Recognition of a ribonuclease P protein by an antibody Fv

The surface covered in this case lay mostly on loops of the ribonuclease P protein component from Microbacteriaceae. At its center ran a segment carrying two aspartates, a leucine, an arginine and a serine. It was flanked by residues near the amino terminus and by a small nonpolar patch of glycine, valine, proline and alanine. All structures and binding effects described here were computed, not measured in a laboratory.

Target sequence: MLAKANRLVRADDYRRLVRRGHRVATPHAVVYIAHSDDLRSPRFGFIVAKTVGIAADRNLVRRRLKALSFMAMSGVPAGTEIVIRALPGSAQAGWDILRSEIWDVLSGGVTRK

Starting Fv: VH: QVQLVQSGAEVKKPGSSVKVSCKASGYTFTDRANHWVRQAPGQGLEWIGYIVPDTQETEYNQKFKDKATITADESTNTAYMELSSLRSEDTAVYYCARLSRKSDYWGQGTLVTVSS VL: DIQMTQSPSTLSASVGDRVTITCSASSSNSLIHWYQQKPGKAPKLLIYTASNLRSGVPARFSGSGSGTEFTLTISSLQPDDFATYYCHQILSIPYTFGQGTKVEVK

Computed backbone of the complex, before any changes:
């Protein structure tokens, strides 16, 4: 489970990442990446809006994205901040598709900057 | 102007403990990681861990998990590191630091000497 | 834990020399920092994220590398550059330092 210390919780942080972060879109998610000037363990935020589906669908997607972020964390450098916005269709995509999309972005986008 | 001012040198006997302080000014202390790094005489740098004061989030190098305890007091903008069960190999300069992606700020260092 | 191994441990050089220091990571790491430290002083950041020069650091310093192998180069050594240099990996906890490379006068 993704620890509290590895979560973005402040609305200002979400706004900053969505507005100014490096944006990478996949078929089922949009990933926003920024590098904080503070060297601390990585932090993740999640946006799973009603356009994704009913509450059960949104909870499923949120759990999957948190699990994927936890698994990817050792490959994400200190100071990295990431917001993952789920897109319509993400609840139906399945674990392997979401995993492939998120890991490709995190391995490519994070390590390059 | 960012400053980190550490407490003065300590001479301690084996088996005792010591608490080193690091008072921060010139930046927002509460939402920035405060790191601790040690350097034994004639040796390299070793990363100990950090605290983020507002969340009390700590991360430790496993090597120091049972030796060091890092805390922070938001009301005084001061971080602390306590070293327990001191041994002679704990003799080192201990730095606090604000480590950033593009910049760094270090305290002046605190020499802790452990001798009989 | 990611181990950072620097080479050489000590390097004797003269003013004007080209100096190269290497840092090898035990696993793939694309994000390291380089620090300079003079006796009795705290370390000072020179290079961030392998190849980016910190503001105010002289252009004779450069960093390169990716994966497991990284280098710090001083193109023409100056008197102010006699110091100990450390690499520092910022990929995963613990954020380990290399053991250091002392650059001393020949």
């Amino acid at each position: 489970m993704l620890a509290k210390a590895n979560r973005l919780v402040r609305a200002d942080d979400y706004r900053r990442l969505v507005r100014r972060g490096h944006r990478v879109a996949t078929p089922h998610a949009v990933v926003y990446i920024a590098h904080s000037d503070d060297l601390r363990s990585p932090r993740f935020g999640f946006i799973v809006a009603k356009t994704v589906g009913i509450a059960a669908d949104r909870n499923l997607v949120r759990r999957r994205l948190k699990a994927l972020s936890f698994m990817a964390m050792s490959g994400v450098p200190a100071g990295t901040e990431i917001v993952i916005r789920a897109l319509p269709g993400s609840a139906q995509a399945g674990w392997d598709i979401l995993r492939s999309e998120i890991w490709d972005v995190l391995s490519g986008g994070v390590t390059r900057k | 102007q960012v400053q980190l001012v550490q407490s003065g040198a300590e001479v301690k006997k084996p088996g005792s403990s010591v608490k080193v302080s690091c008072k921060a000014s010139g930046y927002t202390f509460t939402d920035r990681a405060n790191h601790w790094v040690r350097q034994a005489p004639g040796q390299g740098l070793e990363w100990i861990g950090y605290i983020v004061p507002d969340t009390q989030e700590t991360e430790y190098n496993q090597k120091f998990k049972d030796k060091a305890t890092i805390t922070a007091d938001e009301s005084t903008n001061t971080a602390y590191m306590e070293l327990s069960s001191l041994r002679s190999e704990d003799t080192a300069v201990y730095y606090c630091a604000r480590l950033s992606r593009k910049s760094d700020y270090w305290g002046q260092g605190t020499l802790v000497t452990v001798s009989s | 834990d990611i181990q950072m191994t620097q080479s050489p441990s000590t390097l004797s050089a003269s003013v004007g020399d080209r100096v190269t220091i290497t840092c090898s990571a035990s696993s793939s790491n694309s994000l390291i920092h380089w620090y300079q430290q003079k006796p009795g002083k705290a370390p000072k950041l020179l290079i961030y994220t392998a190849s980016n020069l910190r503001s105010g650091v002289p252009a004779r310093f450069s960093g390169s590398g990716s994966g497991t192998e990284f280098t710090l180069t001083i193109s023409s050594l100056q008197p102010d550059d006699f110091a100990t240099y450390y690499c520092h990996q910022i990929l995963s906890i613990p954020y380990t330092f290399g053991q250091g490379t002392k650059v001393e006068v020949k």

Numbering runs sequentially along each chain rather than by an antibody scheme. Binder residues carry the prefix VH or VL, and all others belong to the target. Each candidate was made from, and compared with, the baseline, meaning the best design up to that point.

1. The mutant combining VL L91Y and VL Y95W was predicted to bind about as avidly as the baseline. In CDR-L3, VL Tyr91 kept the leucine's contacts with target Gly75 and Pro77 and added a hydrogen bond to the Gly75 backbone. VL Trp95 reached beyond Ala78 to Leu39 and Arg40, while VH Asp31 lost its salt bridge to Arg10. The wider aromatic coverage brought no net gain, and neither swap was kept.

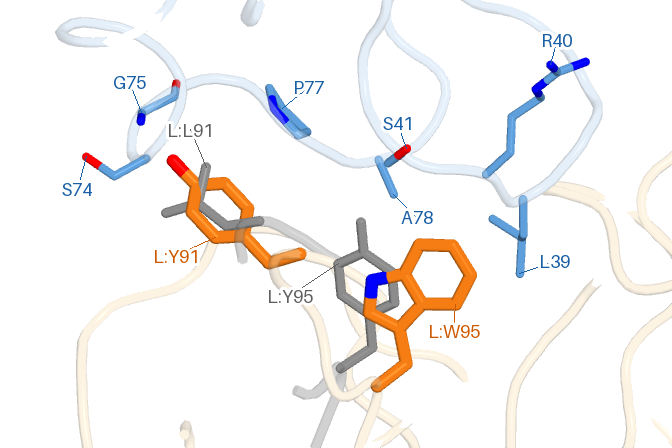
VL L91Y and VL Y95W are shown with old side chains in gray, new ones in orange, and target residues, including Leu39, Arg40, Gly75, Pro77 and Ala78, in blue. These views use one predicted model apiece and draw its polar contacts as dashes; the discussion ignores those that don't recur across predictions.

2. VH R32H was expected to weaken the complex. The CDR-H1 arginine had formed a salt bridge with target Asp37 and rested against Asp38, whereas histidine kept only the Asp38 contact. A shorter, largely neutral side chain probably suited this acidic pair less well, and the arginine stayed.

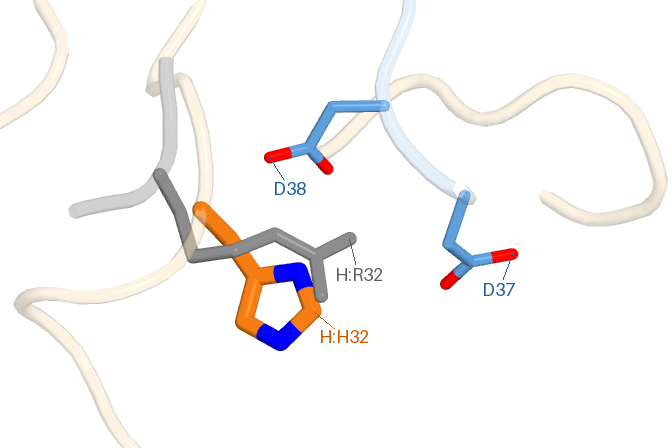
VH R32H is shown beside target Asp37 and Asp38.

3. The VH R101K variant showed essentially unchanged predicted binding. In CDR-H3, lysine gave up the arginine's hydrogen bonds to target His35 and the Lys113 backbone, and bonded instead to the backbones of Ser36 and Ala78. The main-chain bond with Asp37 survived. One set of polar contacts apparently stood in for another, and the baseline was retained.

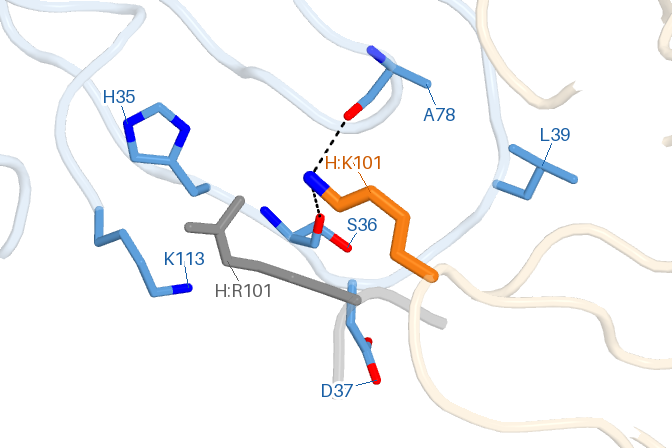
VH R101K is shown with target His35, Ser36, Asp37, Ala78 and Lys113.

4. When VH S100N and VL L31F were made together, modelled binding stayed about level. VH Asn100 hydrogen-bonded to target Asp37 in place of the serine's bond to that residue's backbone, and VL Phe31 in CDR-L1 touched Thr111 as well as Pro77. Salt bridges from VH Asp31 to Arg10 and from VH Arg32 to Asp37 disappeared, perhaps offsetting these additions. The pair was set aside.

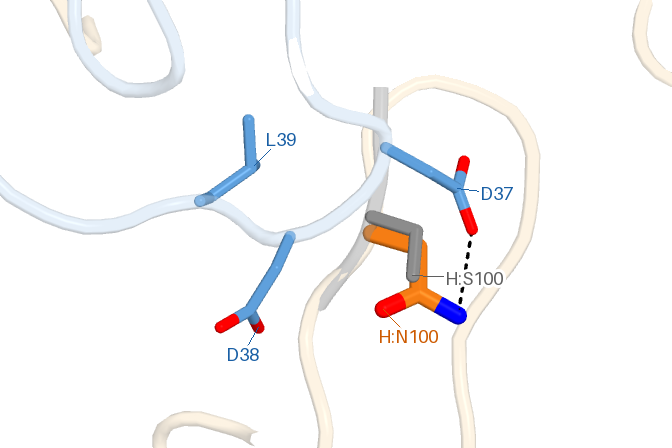
VH S100N is shown near target Asp37, Asp38 and Leu39.

5. In the computational screen, VH E57Y with VH R101E was predicted to weaken binding greatly. VH Glu57 in CDR-H2 had paired with target Arg40, and VH Arg101 had engaged His35, Asp37 and Lys113. The mutant could not be placed reliably on the target, so its contacts were unknown. A new carboxylate beside Asp37 might have been repelled, but neither swap could be blamed alone. Both were discarded.

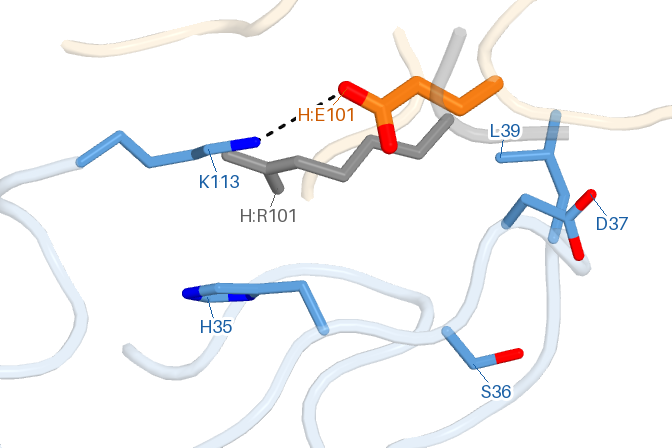
The site of VH R101E is shown with target His35, Asp37 and Lys113.

6. The VH K102T mutant was expected to bind much as the baseline did. This CDR-H3 lysine had made no persistent target contact, and threonine supplied a hydrogen bond to Asp37. However, VH Ser100 lost its bond to the Asp37 backbone and VH Asp31 its bridge to Arg10. The exchange appeared even, and the swap was not adopted.

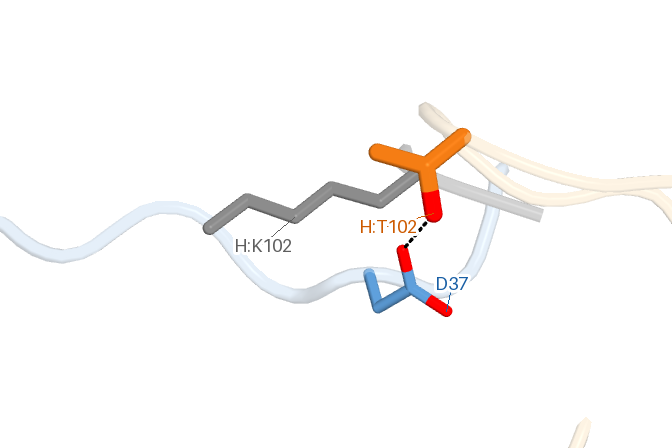
VH K102T is shown next to target Asp37.

7. VH R101K together with VL L91F was expected to strengthen the complex. VL Phe91 covered target Val76 in addition to Gly75 and Pro77, and its main chain bonded to that of Ala78. VH Lys101 held Asp37 and reached the Ala78 backbone, while VH His35 and VL Tyr95 closed against Leu39. Since the lysine alone had been neutral, the gain probably depended on the phenyl ring fitting the nonpolar patch, possibly with the lysine's help. Tyrosine had brought no gain there, but was tried only alongside VL Y95W. This candidate became the baseline.

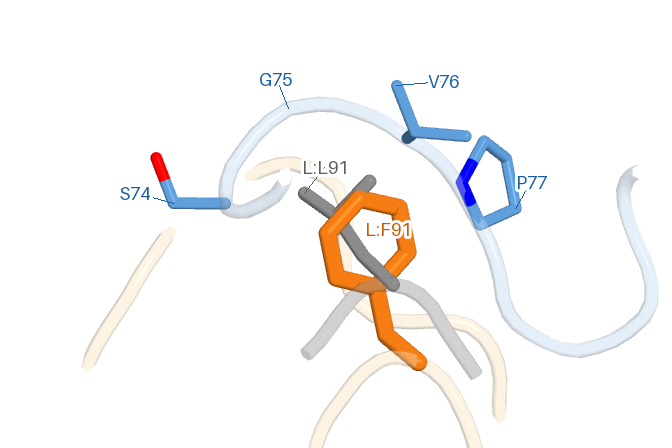
VL L91F is shown with target Ser74, Gly75, Val76 and Pro77.

8. The VH Y50W variant showed far poorer predicted binding. The CDR-H2 tyrosine had lain against target Arg40 and hydrogen-bonded to both the backbone and side chain of Ser41. Tryptophan touched both residues but made neither bond, and VH Lys101 lost its hold on Ala78. Aromatic bulk seemed unable to replace a well-placed hydroxyl, so the swap was rejected.

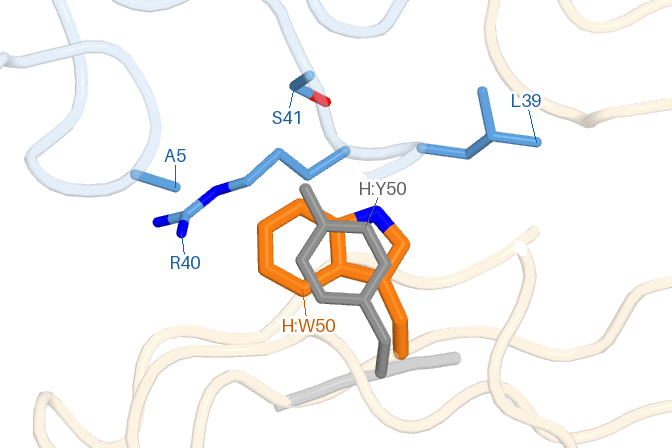
VH Y50W is shown with target Ala5, Leu39, Arg40 and Ser41.

9. With VH A33P and VH E59D in place, computed binding held roughly steady. VH Pro33, lacking an amide hydrogen, merely leaned on target Asp38 where alanine had made a backbone hydrogen bond. VH Asp59 kept the bond to Ser41 but no longer reached Ala5. Salt bridges from VH Arg32 to Asp38 and VH Glu57 to Arg40 may have compensated. Neither swap was carried forward.

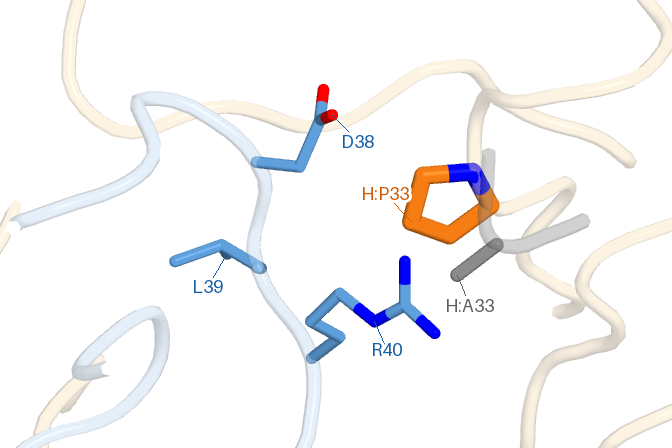
VH A33P is shown beside target Asp38, Leu39 and Arg40.

10. In the screen, VH V52H was predicted to leave binding about the same. Histidine preserved the CDR-H2 valine's packing against target Arg40 and added hydrogen bonds to Asp38 and Arg40. Such bonds may only have repaid the cost of removing water from the polar groups. The baseline stood.

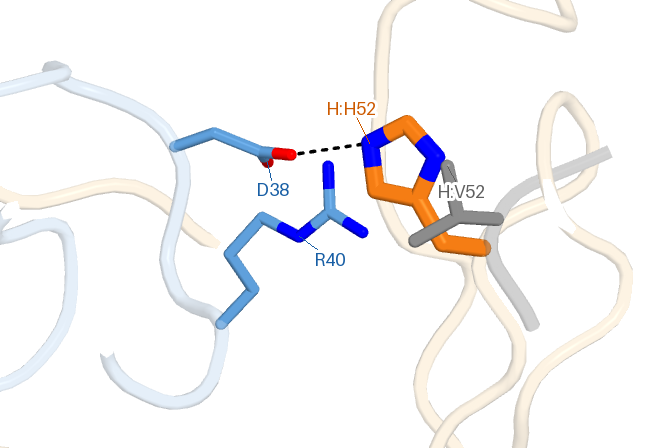
VH V52H is shown with target Asp38 and Arg40.

11. The VH L99Y mutant was predicted to bind less avidly than the baseline. Like leucine, tyrosine at this CDR-H3 position touched target Leu39 and shared a main-chain hydrogen bond with it. Around it, however, VH His35 lost its packing with Leu39, VH Ser100 its packing with Asp37, and VH Lys101 its bond to Ala78. The larger ring probably displaced its neighbors, and it was dropped.

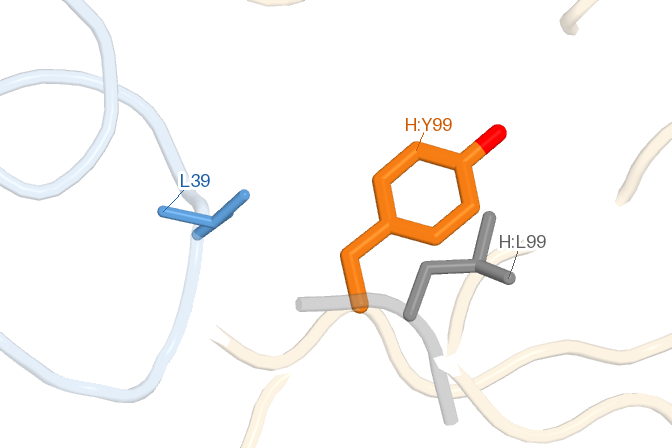
VH L99Y is shown next to target Leu39.

12. The pairing of VH R32Y and VL I93P was expected to weaken the complex. VH Tyr32 rested on target Asp38 but forfeited the arginine's salt bridge to Asp37. VL Pro93 settled against Ser41, which isoleucine had only grazed. Loss of positive charge would agree with candidate 2, although the proline's share could not be separated. Both swaps were left behind.

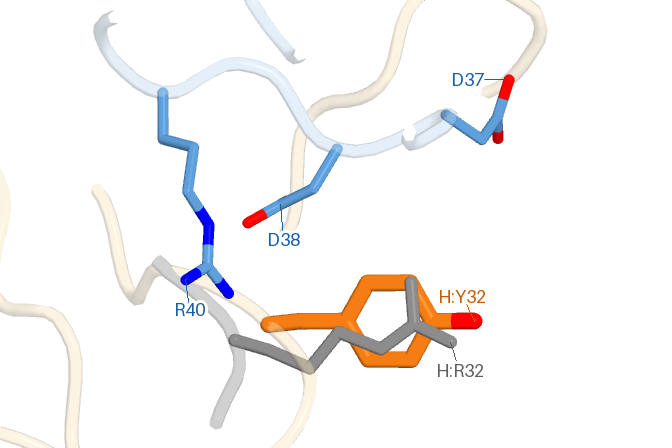
VH R32Y is shown with target Asp37, Asp38 and Arg40.

13. The VH Y50A variant showed much poorer modelled binding. Alanine made no lasting contact with the target, removing both the packing against Arg40 and the hydrogen bonds to Ser41. A larger and a smaller residue had now each lost those bonds at heavy cost, suggesting a specific need for tyrosine, which was retained.

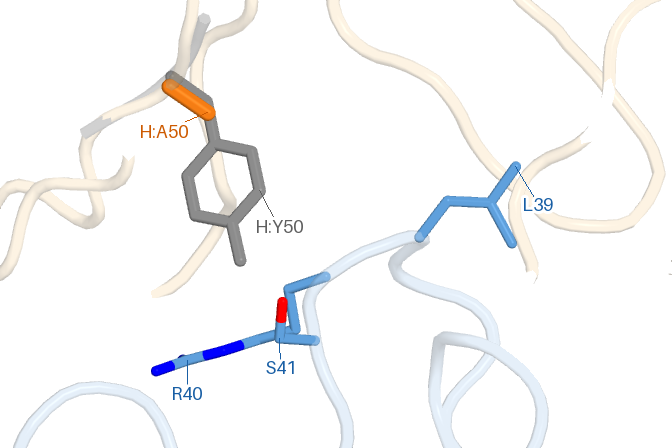
VH Y50A is shown near target Leu39, Arg40 and Ser41.

14. When VH V52H was combined with VH S100T, predicted binding went up. VH His52 again bonded to target Asp38 and Arg40, and VH Thr100 lay against Asp37 as serine had. VH Glu57 formed a salt bridge with Arg40, while VH Leu99 lost its contacts with Leu39. The histidine alone had been neutral, which pointed to the threonine or to the combination. Its branched side chain might have steadied CDR-H3, but its own contacts did not explain the gain. Both swaps entered the baseline.

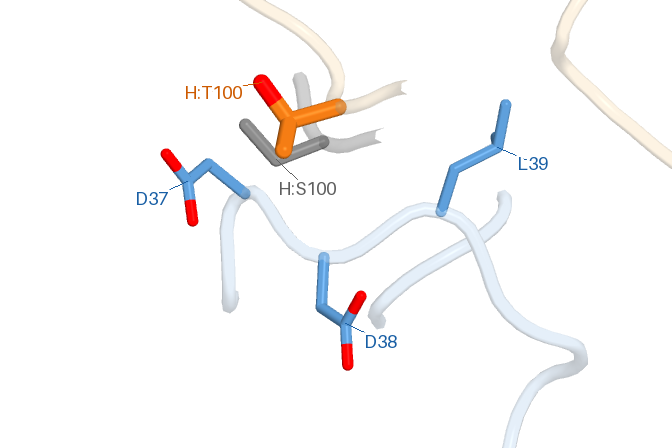
VH S100T is shown with target Asp37, Asp38 and Leu39.

15. Screened on its own, VL Y95W was predicted to weaken binding. Tryptophan added target Arg40 to the tyrosine's contacts with Leu39 and Ala78, but VL Phe91 lost its contact with Val76 and its main-chain bond to Ala78. The indole seemingly disturbed an arrangement not yet present in candidate 1, and the swap was declined.

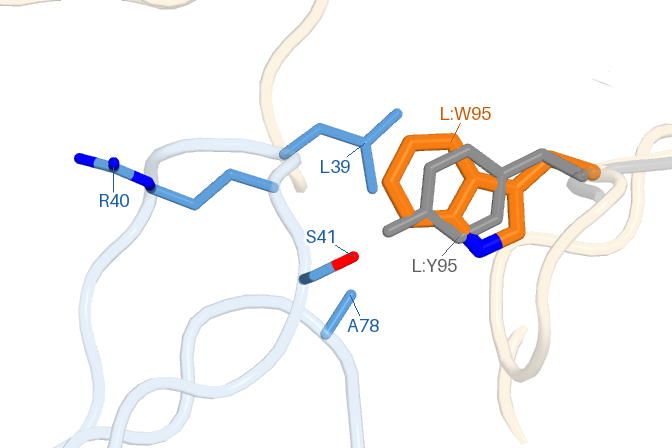
VL Y95W is shown with target Leu39, Arg40, Ser41 and Ala78.

16. The VH E57T mutant was predicted to bind more avidly than the baseline. Threonine surrendered the glutamate's salt bridge to target Arg40 but lay against Lys4 as well as Ala5. VH Asp54 took over the pairing with Arg40, and VH Thr55 gained a backbone hydrogen bond to Lys4. The shorter residue apparently let CDR-H2 settle against the amino-terminal segment without leaving Arg40 unpaired. The swap was carried forward.

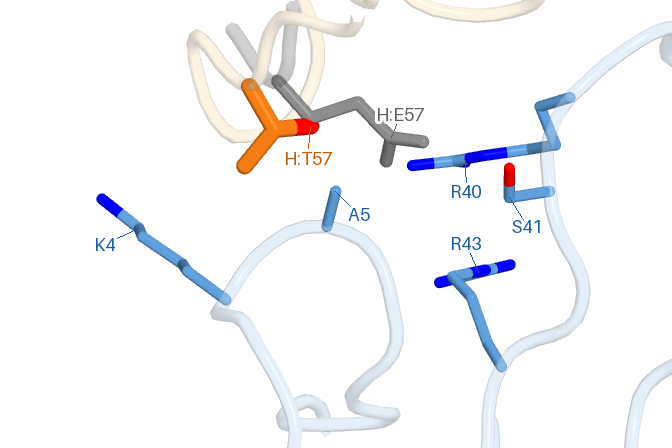
VH E57T is shown with target Lys4, Ala5, Arg40, Ser41 and Arg43.

17. VH D31E was expected to leave the strength of the complex essentially unchanged. Either acid at this CDR-H1 position only brushed target Asp38, so the extra length seemed to offer nothing. VH Lys101 and VH Lys102 each lost a backbone hydrogen bond to Asp37 without evident cost. The swap was not kept.

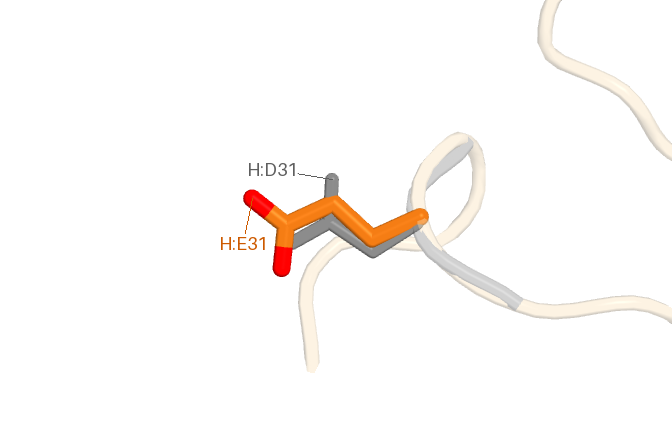
VH D31E is shown with no target residue near enough to be drawn.

The best design overall was candidate 16, which carried VH V52H, VH E57T, VH S100T, VH R101K and VL L91F. It was predicted to bind far better than the starting Fv, and its interface was modelled with confidence.

Final Fv: VH: QVQLVQSGAEVKKPGSSVKVSCKASGYTFTDRANHWVRQAPGQGLEWIGYIHPDTQTTEYNQKFKDKATITADESTNTAYMELSSLRSEDTAVYYCARLTKKSDYWGQGTLVTVSS VL: DIQMTQSPSTLSASVGDRVTITCSASSSNSLIHWYQQKPGKAPKLLIYTASNLRSGVPARFSGSGSGTEFTLTISSLQPDDFATYYCHQIFSIPYTFGQGTKVEVK

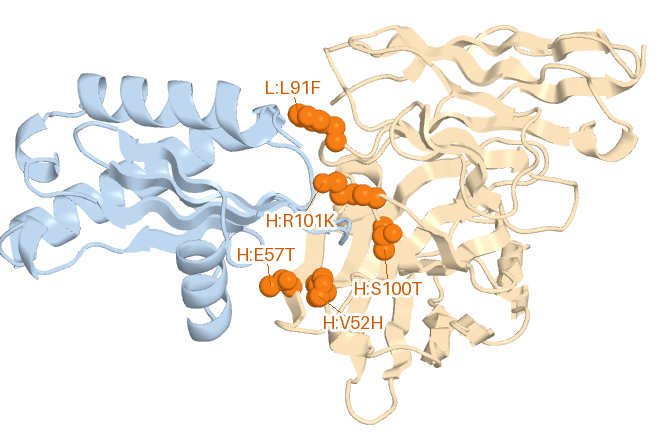
The final complex is shown with the target in pale blue, the binder in pale orange, and side chains that differ from the start as orange spheres.

The predictions favored a binder built around the target loop from Asp37 to Ser41. The clearest preference was for VH Tyr50, with its ring against Arg40 and its hydroxyl toward Ser41. The two target aspartates were best met by basic and hydrogen-bonding residues: VH Arg32, although its salt bridge did not persist, VH Lys101, and VH Thr100 in combination with VH His52. A small threonine at VH 57 suited Lys4 and Ala5, with VH Asp54 pairing with Arg40. The nonpolar stretch from Gly75 to Ala78 favored VL Phe91, as tried alongside VH Lys101, while VH His35, VL Ile90 and VL Tyr95 enclosed Leu39.

The predictions disfavored replacing VH Tyr50 or VH Arg32, enlarging VH Leu99 or VL Tyr95, and, less certainly, placing an acid at VH 101. Added contacts alone were a poor guide, since bulkier side chains often gained them while their neighbors lost their own.